The starting design is a 66-residue minibinder that lies along a strand of its target, an acyl-CoA thioester hydrolase of the YbgC/YbaW family.

Target sequence: MSRPTPLPASALPEGAFRATARIRFHECDPAGIVFFANWFALANVAVEEWFGAALGIDFHALHAERRTGTGFAHAEADYFAPGVMGEHIVLTPLVERIGGASYGLRVHIHRGEAELVRLRLVTATTNLDTRKAVPIPQDLRAALASYQARCAPPETLP

Starting binder: MKRRAVVRIEKDGGQLHVSIDFFEDDDDDDDFEVEVIVNNDDDNPFVLRLFEYDPDFKSLLKKMIR

Structure prediction before any mutation:
């Protein structure tokens, strides 16, 4: 009884960024079902899009020019229902936690209202040249906090 | 620097859960190791064989640690 249960897409914050994708052949096993590991790859693409579109941070420049890595220390996924080749999905990243040198994301993946997979990703910020942890860069920290606030529940409720 | 991933695959009440912990160790070995731990029905052979037959999974894990 310790595993989460799926949430409808409409339960997610209205302010959240949403990436869209279509499940393709190369993500699937021969039966046309997404192979479990490829959900992490789909989430990675959505997180990269999220950096630019929602955080306003060029993902390529962060890595290639600023030499700041955003690799994972931990990743996990709960699988609620299979994804099928050709289906359209929506990936919704949310910020769970902002630490000193790491942050946690939750990524909800839906087909319509049905949640298929939920990922939790713990990202460590590192110096790519030394491979050592560094504090979250201040612009990234501010963007994460701003996005987290943007996804907060409305102040006024009925 | 040795980098490794520990993958835990669990099935609880019919629901699949996968967790991956990434580590960097200070040793002489400059490679990437993957350990898979399956906690359902005695080392589910199907899951282990899928992992063995999917070299793209190891490549994906290498990308994730970066």
């Amino acid at each position: 009884m310790s595993r989460p249960t799926p949430l409808p897409a409409s339960a997610l914050p209205e302010g959240a960024f949403r990436a869209t994708a279509r499940i393709r052949f190369h993500e699937c096993d021969p039966a046309g079902i997404v192979f479990f590991a490829n959900w992490f790859a789909l989430a990675n693409v959505a997180v990269e899009e999220w950096f630019g579109a929602a955080l306003g941070i060029d993902f390529h420049a962060l890595h290639a020019e600023r030499r700041t890595g955003t690799g994972f220390a931990h990743a996990e996924a709960d699988y609620f229902a299979p994804g099928v080749m050709g289906e359209h999905i929506v990936l919704t990243p949310l910020v769970e936690r902002i630490g000193g040198a790491s942050y946690g994301l939750r990524v909800h993946i839906h087909r319509g209202e049905a949640e298929l997979v939920r990922l939790r990703l713990v990202t460590a910020t590192t110096n790519l040249d030394t491979r050592k942890a560094v504090p979250i860069p201040q612009d990234l920290r501010a963007a994460l906090a701003s996005y987290q606030a943007r996804c907060a529940p409305p102040e006024t409720l009925p | 620097m040795k980098r490794r991933a520990v993958v835990r695959i669990e099935k609880d009440g019919g629901q699949l859960h996968v967790s991956i912990d990434f580590f960097e160790d200070d040793d002489d070995d400059d490679d990437f190791e993957v350990e898979v731990i399956v906690n359902n029905d005695d080392d589910n052979p199907f899951v282990l064989r899928l992992f063995e037959y999917d070299p793209d999974f190891k490549s994906l894990l290498k990308k994730m640690i970066r």

The binder's second strand pairs with the target's, with L16, V18, I20 and F22 making backbone hydrogen bonds to target Y79, A77, A75 and A73. From the binder's helix, F57, L60 and M64 cover a hydrophobic patch formed by target F36, A37, F40, A41 and F72.

All structures and outcomes here come from computation, not from experiment. Each trial changes the best binder so far, called the baseline, and is compared with it.

## Trial 1

What does E10W/S19M/F22Y/E24D do? E10 and E24 form salt bridges with target R3 and R131, S19 grazes the target strand, and F22 rests against target F72 and A73.

Predicted affinity decreases sharply. The variant cannot be placed reliably on the target; losing a salt bridge or adding a hydroxyl beside target F72 may contribute.

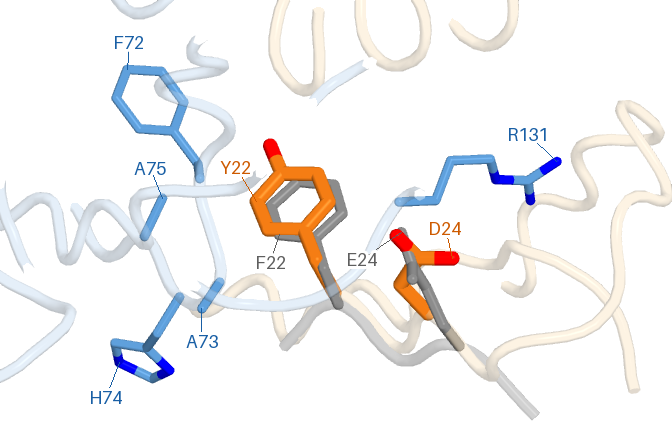
F22Y and E24D near target F72, A73 and R131, with old side chains gray, new ones orange and target residues blue. In every panel, a dashed line is a polar contact in that particular model; some don't hold up in repeat predictions, and the text doesn't count them.

## Trial 2

How does Q15R/P55G/D56E fare? Q15 hydrogen-bonds to the backbone of target P4 and touches target F80, while helix residues P55 and D56 make no lasting contact.

The set is predicted to be neutral and is not kept. R15 lies against target R3 and F80, perhaps making up for the lost hydrogen bond.

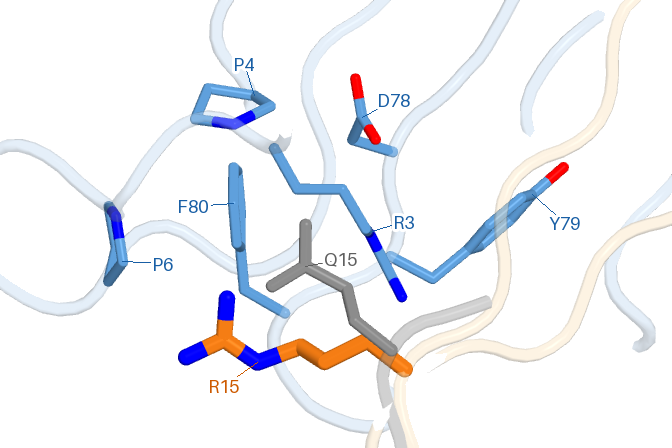
Q15R beside target R3, P4 and F80.

## Trial 3

What about D12E/Q15H/R66N? Besides Q15, this replaces D12, which skims the target's N-terminus, and R66, which bonds to the backbone of target G71 near the like-charged target R131.

Predicted affinity stays about the same, and the baseline stands. H15 gains a hydrogen bond to target D78 while N66 loses the one to target G71, possibly an even trade.

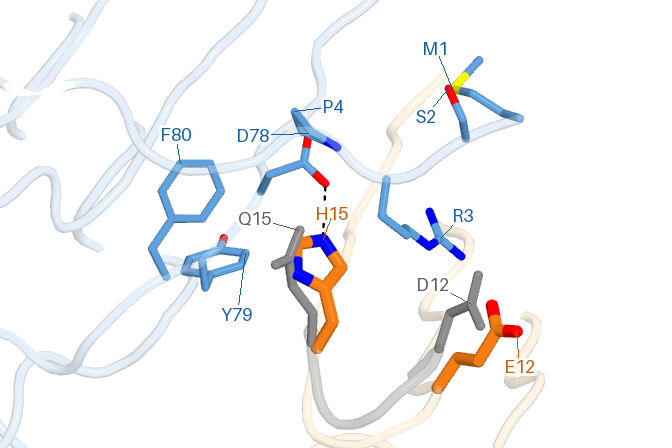
Q15H and D12E with target R3, D78 and F80.

## Trial 4

What follows from E10S/D54S/L60I? E10 pairs with target R3, D54 brushes target F35, and L60 covers target A37 and A41.

The modelled interaction is essentially unchanged, so nothing carries forward. I60 keeps both alanine contacts and adds target N38, as suits a similar aliphatic side chain. S10 loses the salt bridge, which therefore seems dispensable.

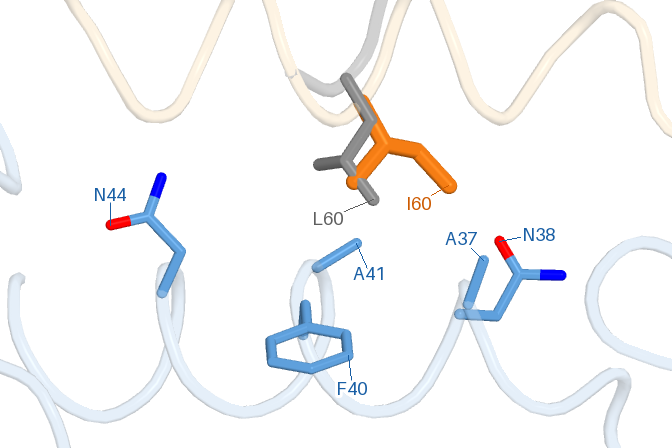
L60I against target A37, N38 and A41.

## Trial 5

How does the binder respond to H17N/L50I/I65K? H17 touches target R3 and E76 and hydrogen-bonds to target A77 and D78; helix residues L50 and I65 make little or no contact.

It is predicted to bind far more weakly, and no dependable binding mode emerges. The shorter asparagine may miss histidine's partners, though the helix changes could also matter.

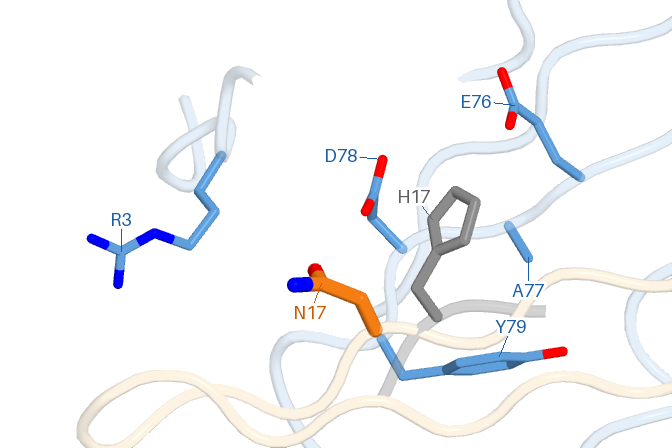
H17N near target E76, A77 and D78.

## Trial 6

What is the effect of E10P/Q15H/D41P/D54G? E10 and Q15 meet the target's N-terminal loop, D54 lies near target F35, and loop residue D41 has no steady partner.

The combination is predicted to be deleterious. H15 again bonds to target D78, but P10 loses the salt bridge. Since trial 4 tolerates that loss, a likelier cause is that proline in a strand and glycine in a helix unsettle the fold.

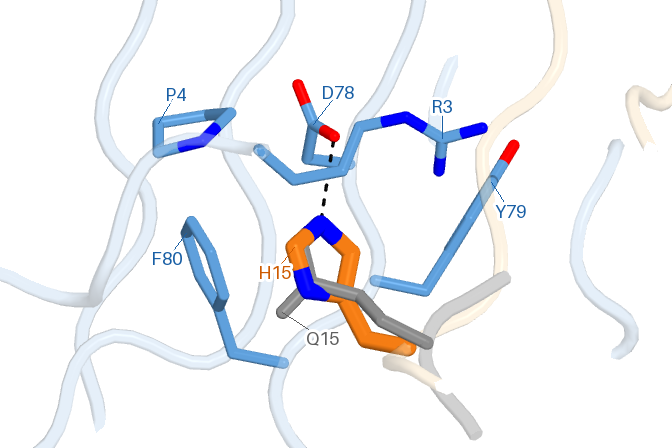
Q15H among target R3, P4, D78 and F80.

## Trial 7

What happens with L16R/V18I/I20K/F57N? Between them, these three strand residues and helix residue F57 cover target F36, A37, F40 and Y79.

The modelled interaction gets much weaker, leaving the binder's position uncertain. Two charges and an amide are probably poor partners for this largely aromatic surface.

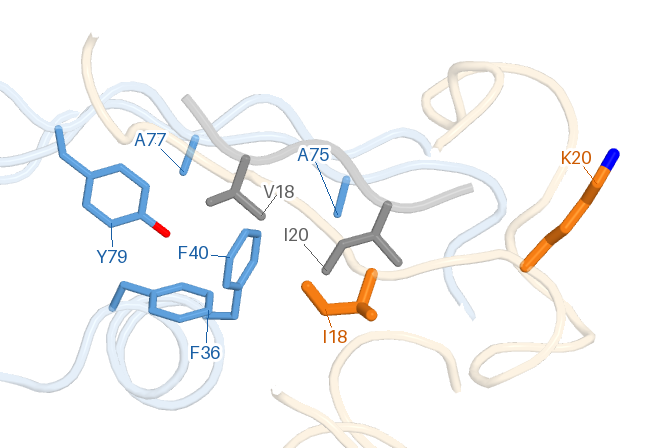
V18I and I20K, laid onto the earlier design's pose, with target F36, F40 and Y79.

## Trial 8

Where does D21A/F22I/M64V lead? D21 hydrogen-bonds to target H74, F22 touches target F72, and M64 contacts target F40 and F72, bonding to the latter's backbone.

Predicted affinity decreases. I22 retains the phenylalanine's contacts, but A21 loses its hydrogen bond, and V64 leaves target F72 for A41 and N44. The smaller side chains may fill this region less well.

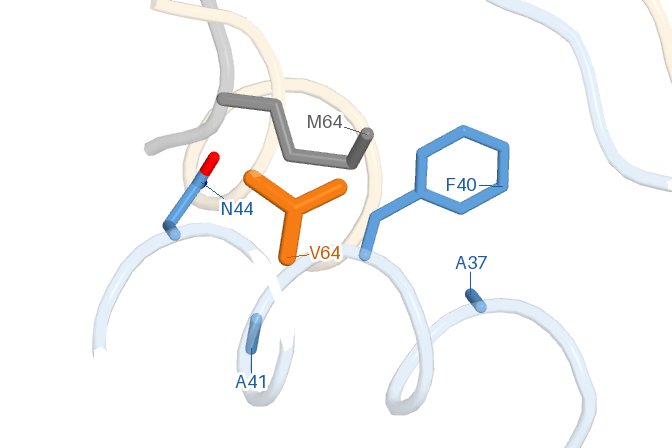
M64V, with the old binder laid onto the new pose, near target F40, A41 and N44.

## Trial 9

What does D21N/F22L/L60W bring? D21 and F22 face target H74 and F72, and L60 sits over target A37 and A41.

It is predicted to be strongly deleterious. With no trustworthy complex to inspect, the cause is uncertain, but tryptophan may be too bulky to fit against the target helix.

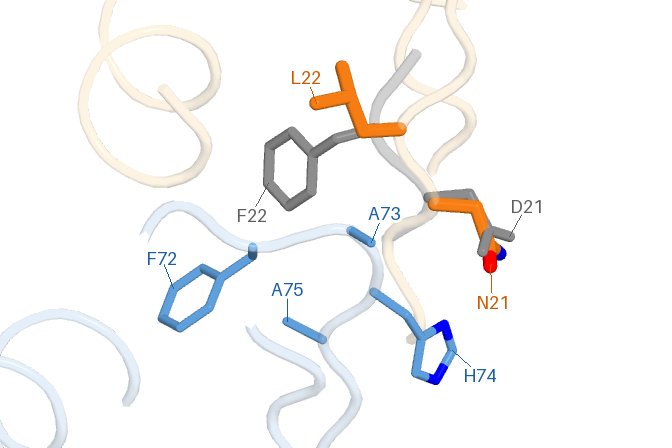
F22L and D21N beside target F72, A73 and H74.

## Trial 10

And D21T/F22M/L60H, which changes the same three contact residues?

This variant is predicted to bind much more weakly and has no reliable placement. Polar histidine may suit the target's alanine patch poorly, though its effect cannot be separated from those of the strand changes.

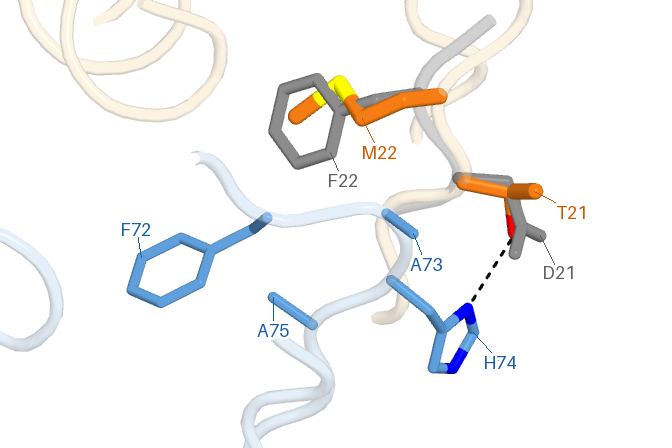
F22M and D21T beside target F72, A73 and H74.

## Trial 11

How does E10D/Y53R/D54W compare? E10 pairs with target R3; on the helix, Y53 has no steady contact and D54 only grazes target F35.

Predicted affinity increases, and this becomes the baseline. D10 keeps the salt bridge, R53 lies against target F35, and W54 has no steady partner. Binder L16 and F46 now reach target F36, and R66 leaves the vicinity of target R131. Arginine against an aromatic ring may help, but no single change is isolated.

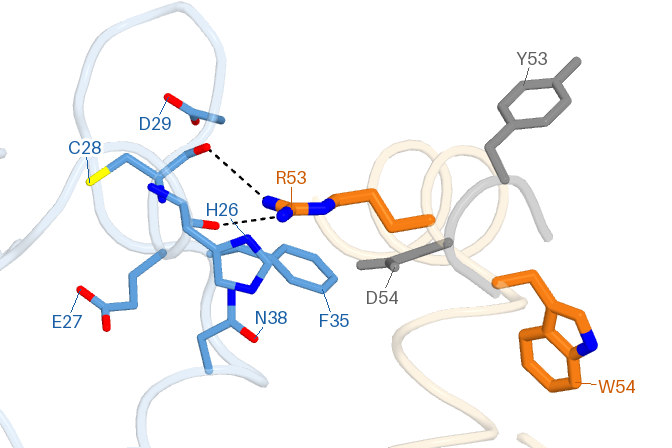
Y53R and D54W near target C28, D29 and F35.

## Trial 12

What comes of V18W/I20L/F22L/R66E? V18 nestles among target F36, F40 and Y79, while I20 and F22 meet target F40 and F72. R66 now touches target F59.

The modelled interaction gets far weaker, with no clear docking arrangement. Tryptophan may overfill the space that valine occupies and disrupt the strand pairing.

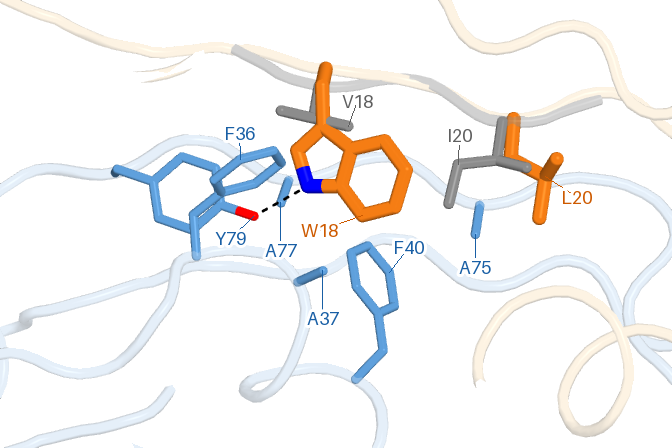
V18W and I20L among target F36, F40 and Y79.

## Trial 13

What about H17T/I20S/L50V? H17 bonds to target D78, I20 leans on target F40, and L50 lightly touches target F35 and F36.

Predicted affinity falls steeply, and the complex cannot be modelled with confidence. Threonine may fall short of target D78, and serine offers little hydrophobic surface to target F40.

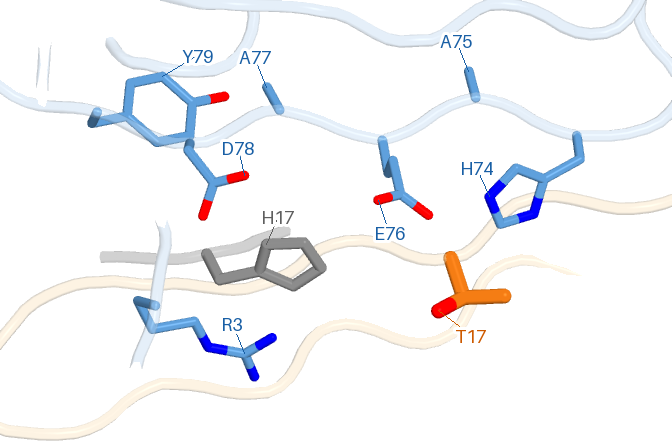
H17T, laid onto the earlier design's pose, near target E76, A77 and D78.

## Trial 14

How does Q15R/F22L/L50D/I65R fare? Q15 contacts target P4 and F80, and F22 meets target F72. L50 sits at the edge of target F36, and I65 at that of target G71.

The variant is predicted to bind far more weakly. L22 holds its contacts, but R65 approaches the positive target R131, binder F46 loses target F36, and binder R49 loses a salt bridge to target D29. The new charges in the helix are plausible causes.

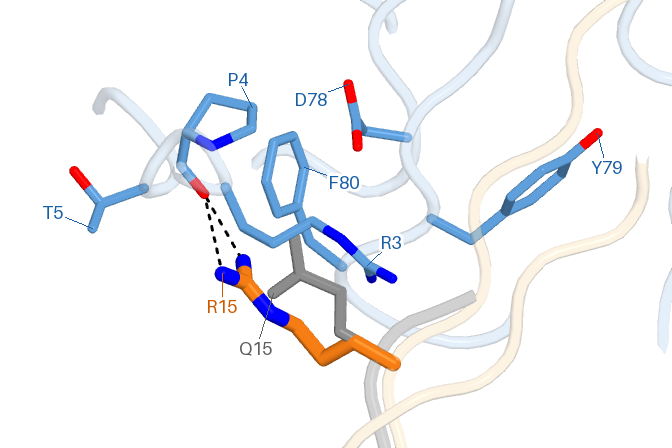
Q15R with target R3, P4 and F80.

## Trial 15

What does D10E/L16Y/R53Y/W54D do? It reverses trial 11, including the arginine on target F35, and replaces L16, which touches target F36 and Y79.

The modelled interaction gets weaker. Y16 keeps target Y79 but loses F36, and Y53 shifts to target P30. The reversal alone could explain the result, so tyrosine at 16 is not clearly at fault.

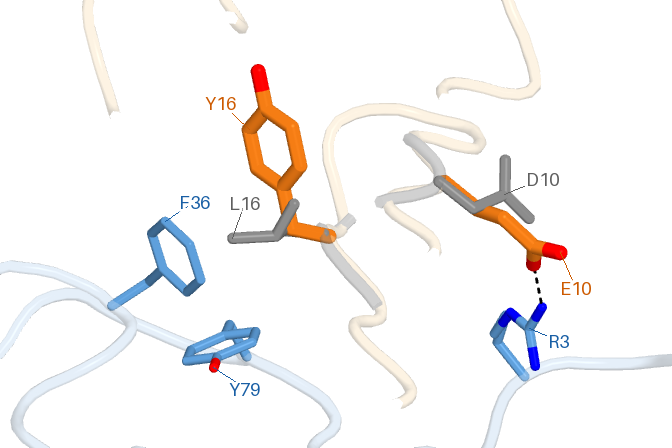
L16Y and D10E with target R3, F36 and Y79.

## Trial 16

What happens with I20F/F22M/R53T, where the old residues rest on target F40, F72 and F35, respectively?

A large decrease in predicted affinity follows. The strand stays paired, but M22 loses target F72 and T53 hardly reaches target F35. F20 contacts target F40 while binder V18 no longer does, suggesting that the ring crowds its neighbor out.

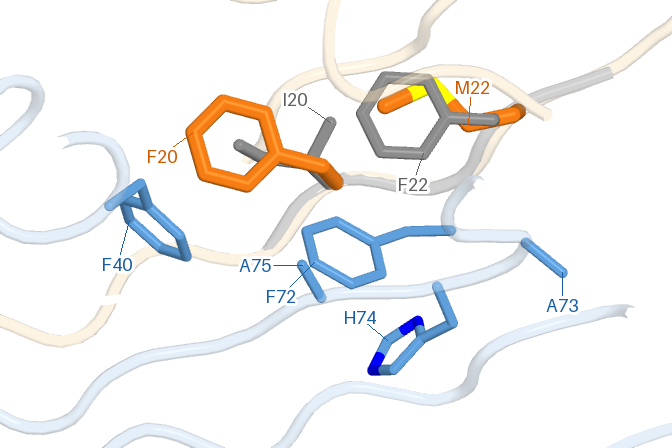
I20F and F22M against target F40, F72 and A75.

## Trial 17

What is the effect of D12E/Q15H/R49Q/R66N? D12 has no steady contact, Q15 meets target P4 and F80, R49 pairs with target D29 beside F35, and R66 touches target F59.

The variant is predicted to bind more tightly and becomes the baseline. H15 hydrogen-bonds to target D78 and Q49 to target D29, and binder L50 settles on target F36, although D10 loses its salt bridge. The other three changes are neutral together in trial 3, which hints at Q49, but the baseline also differs.

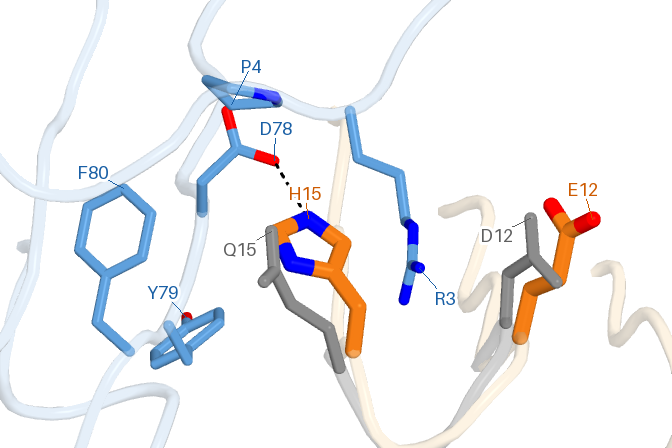
Q15H and D12E near target R3, P4 and D78.

## Trial 18

How does G13D/F46Y/W54G compare? F46 lies against target F36, whereas loop residue G13 and helix residue W54 have no lasting contacts.

These changes are predicted to be deleterious. Y46 still meets target F36 and D13 skims target R3, but binder Q49 loses its hydrogen bond to target D29. Glycine may loosen the helix, a possibility shared with trial 6.

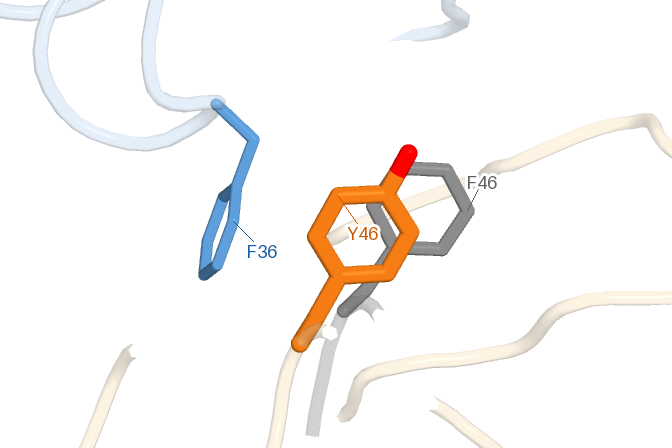
F46Y beside target F36.

## The resulting design

The best design is that of trial 17, which carries E10D/D12E/Q15H/R49Q/Y53R/D54W/R66N. Its interface is confidently modelled, and it is predicted to bind far more tightly than the start.

Final binder: MKRRAVVRIDKEGGHLHVSIDFFEDDDDDDDFEVEVIVNNDDDNPFVLQLFERWPDFKSLLKKMIN

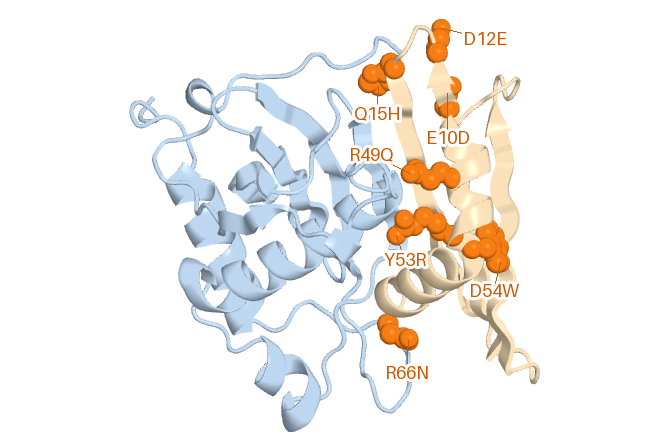
The whole final complex, with the target pale blue, the binder pale orange and side chains that differ from the start as orange spheres.

## What the target wants

The predictions favor a binder strand paired with target residues 73 to 79, with moderately sized aliphatic side chains at 16, 18 and 20 facing target F36, F40 and Y79. They also favor keeping phenylalanine at 22: every trial replacing it fares worse, though always alongside other changes. Between these positions, polar side chains supply hydrogen bonds, from H15 and H17 to target D78 and from D21 to target H74.

On the binder's helix, hydrophobic F46, L50, F57, L60 and M64 cover the patch running from target F36 to F72, and isoleucine appears tolerated at 60. The favored combination also places glutamine at 49 against target D29 and arginine at 53 against target F35.

Judging from changes made in groups, the predictions disfavor bulky rings at 18, 20 or 60, charged or small polar side chains on the hydrophobic face, acid at 50, positive charge at 65 near target R131, proline at 10 in the first strand, and glycine at 54 in the helix.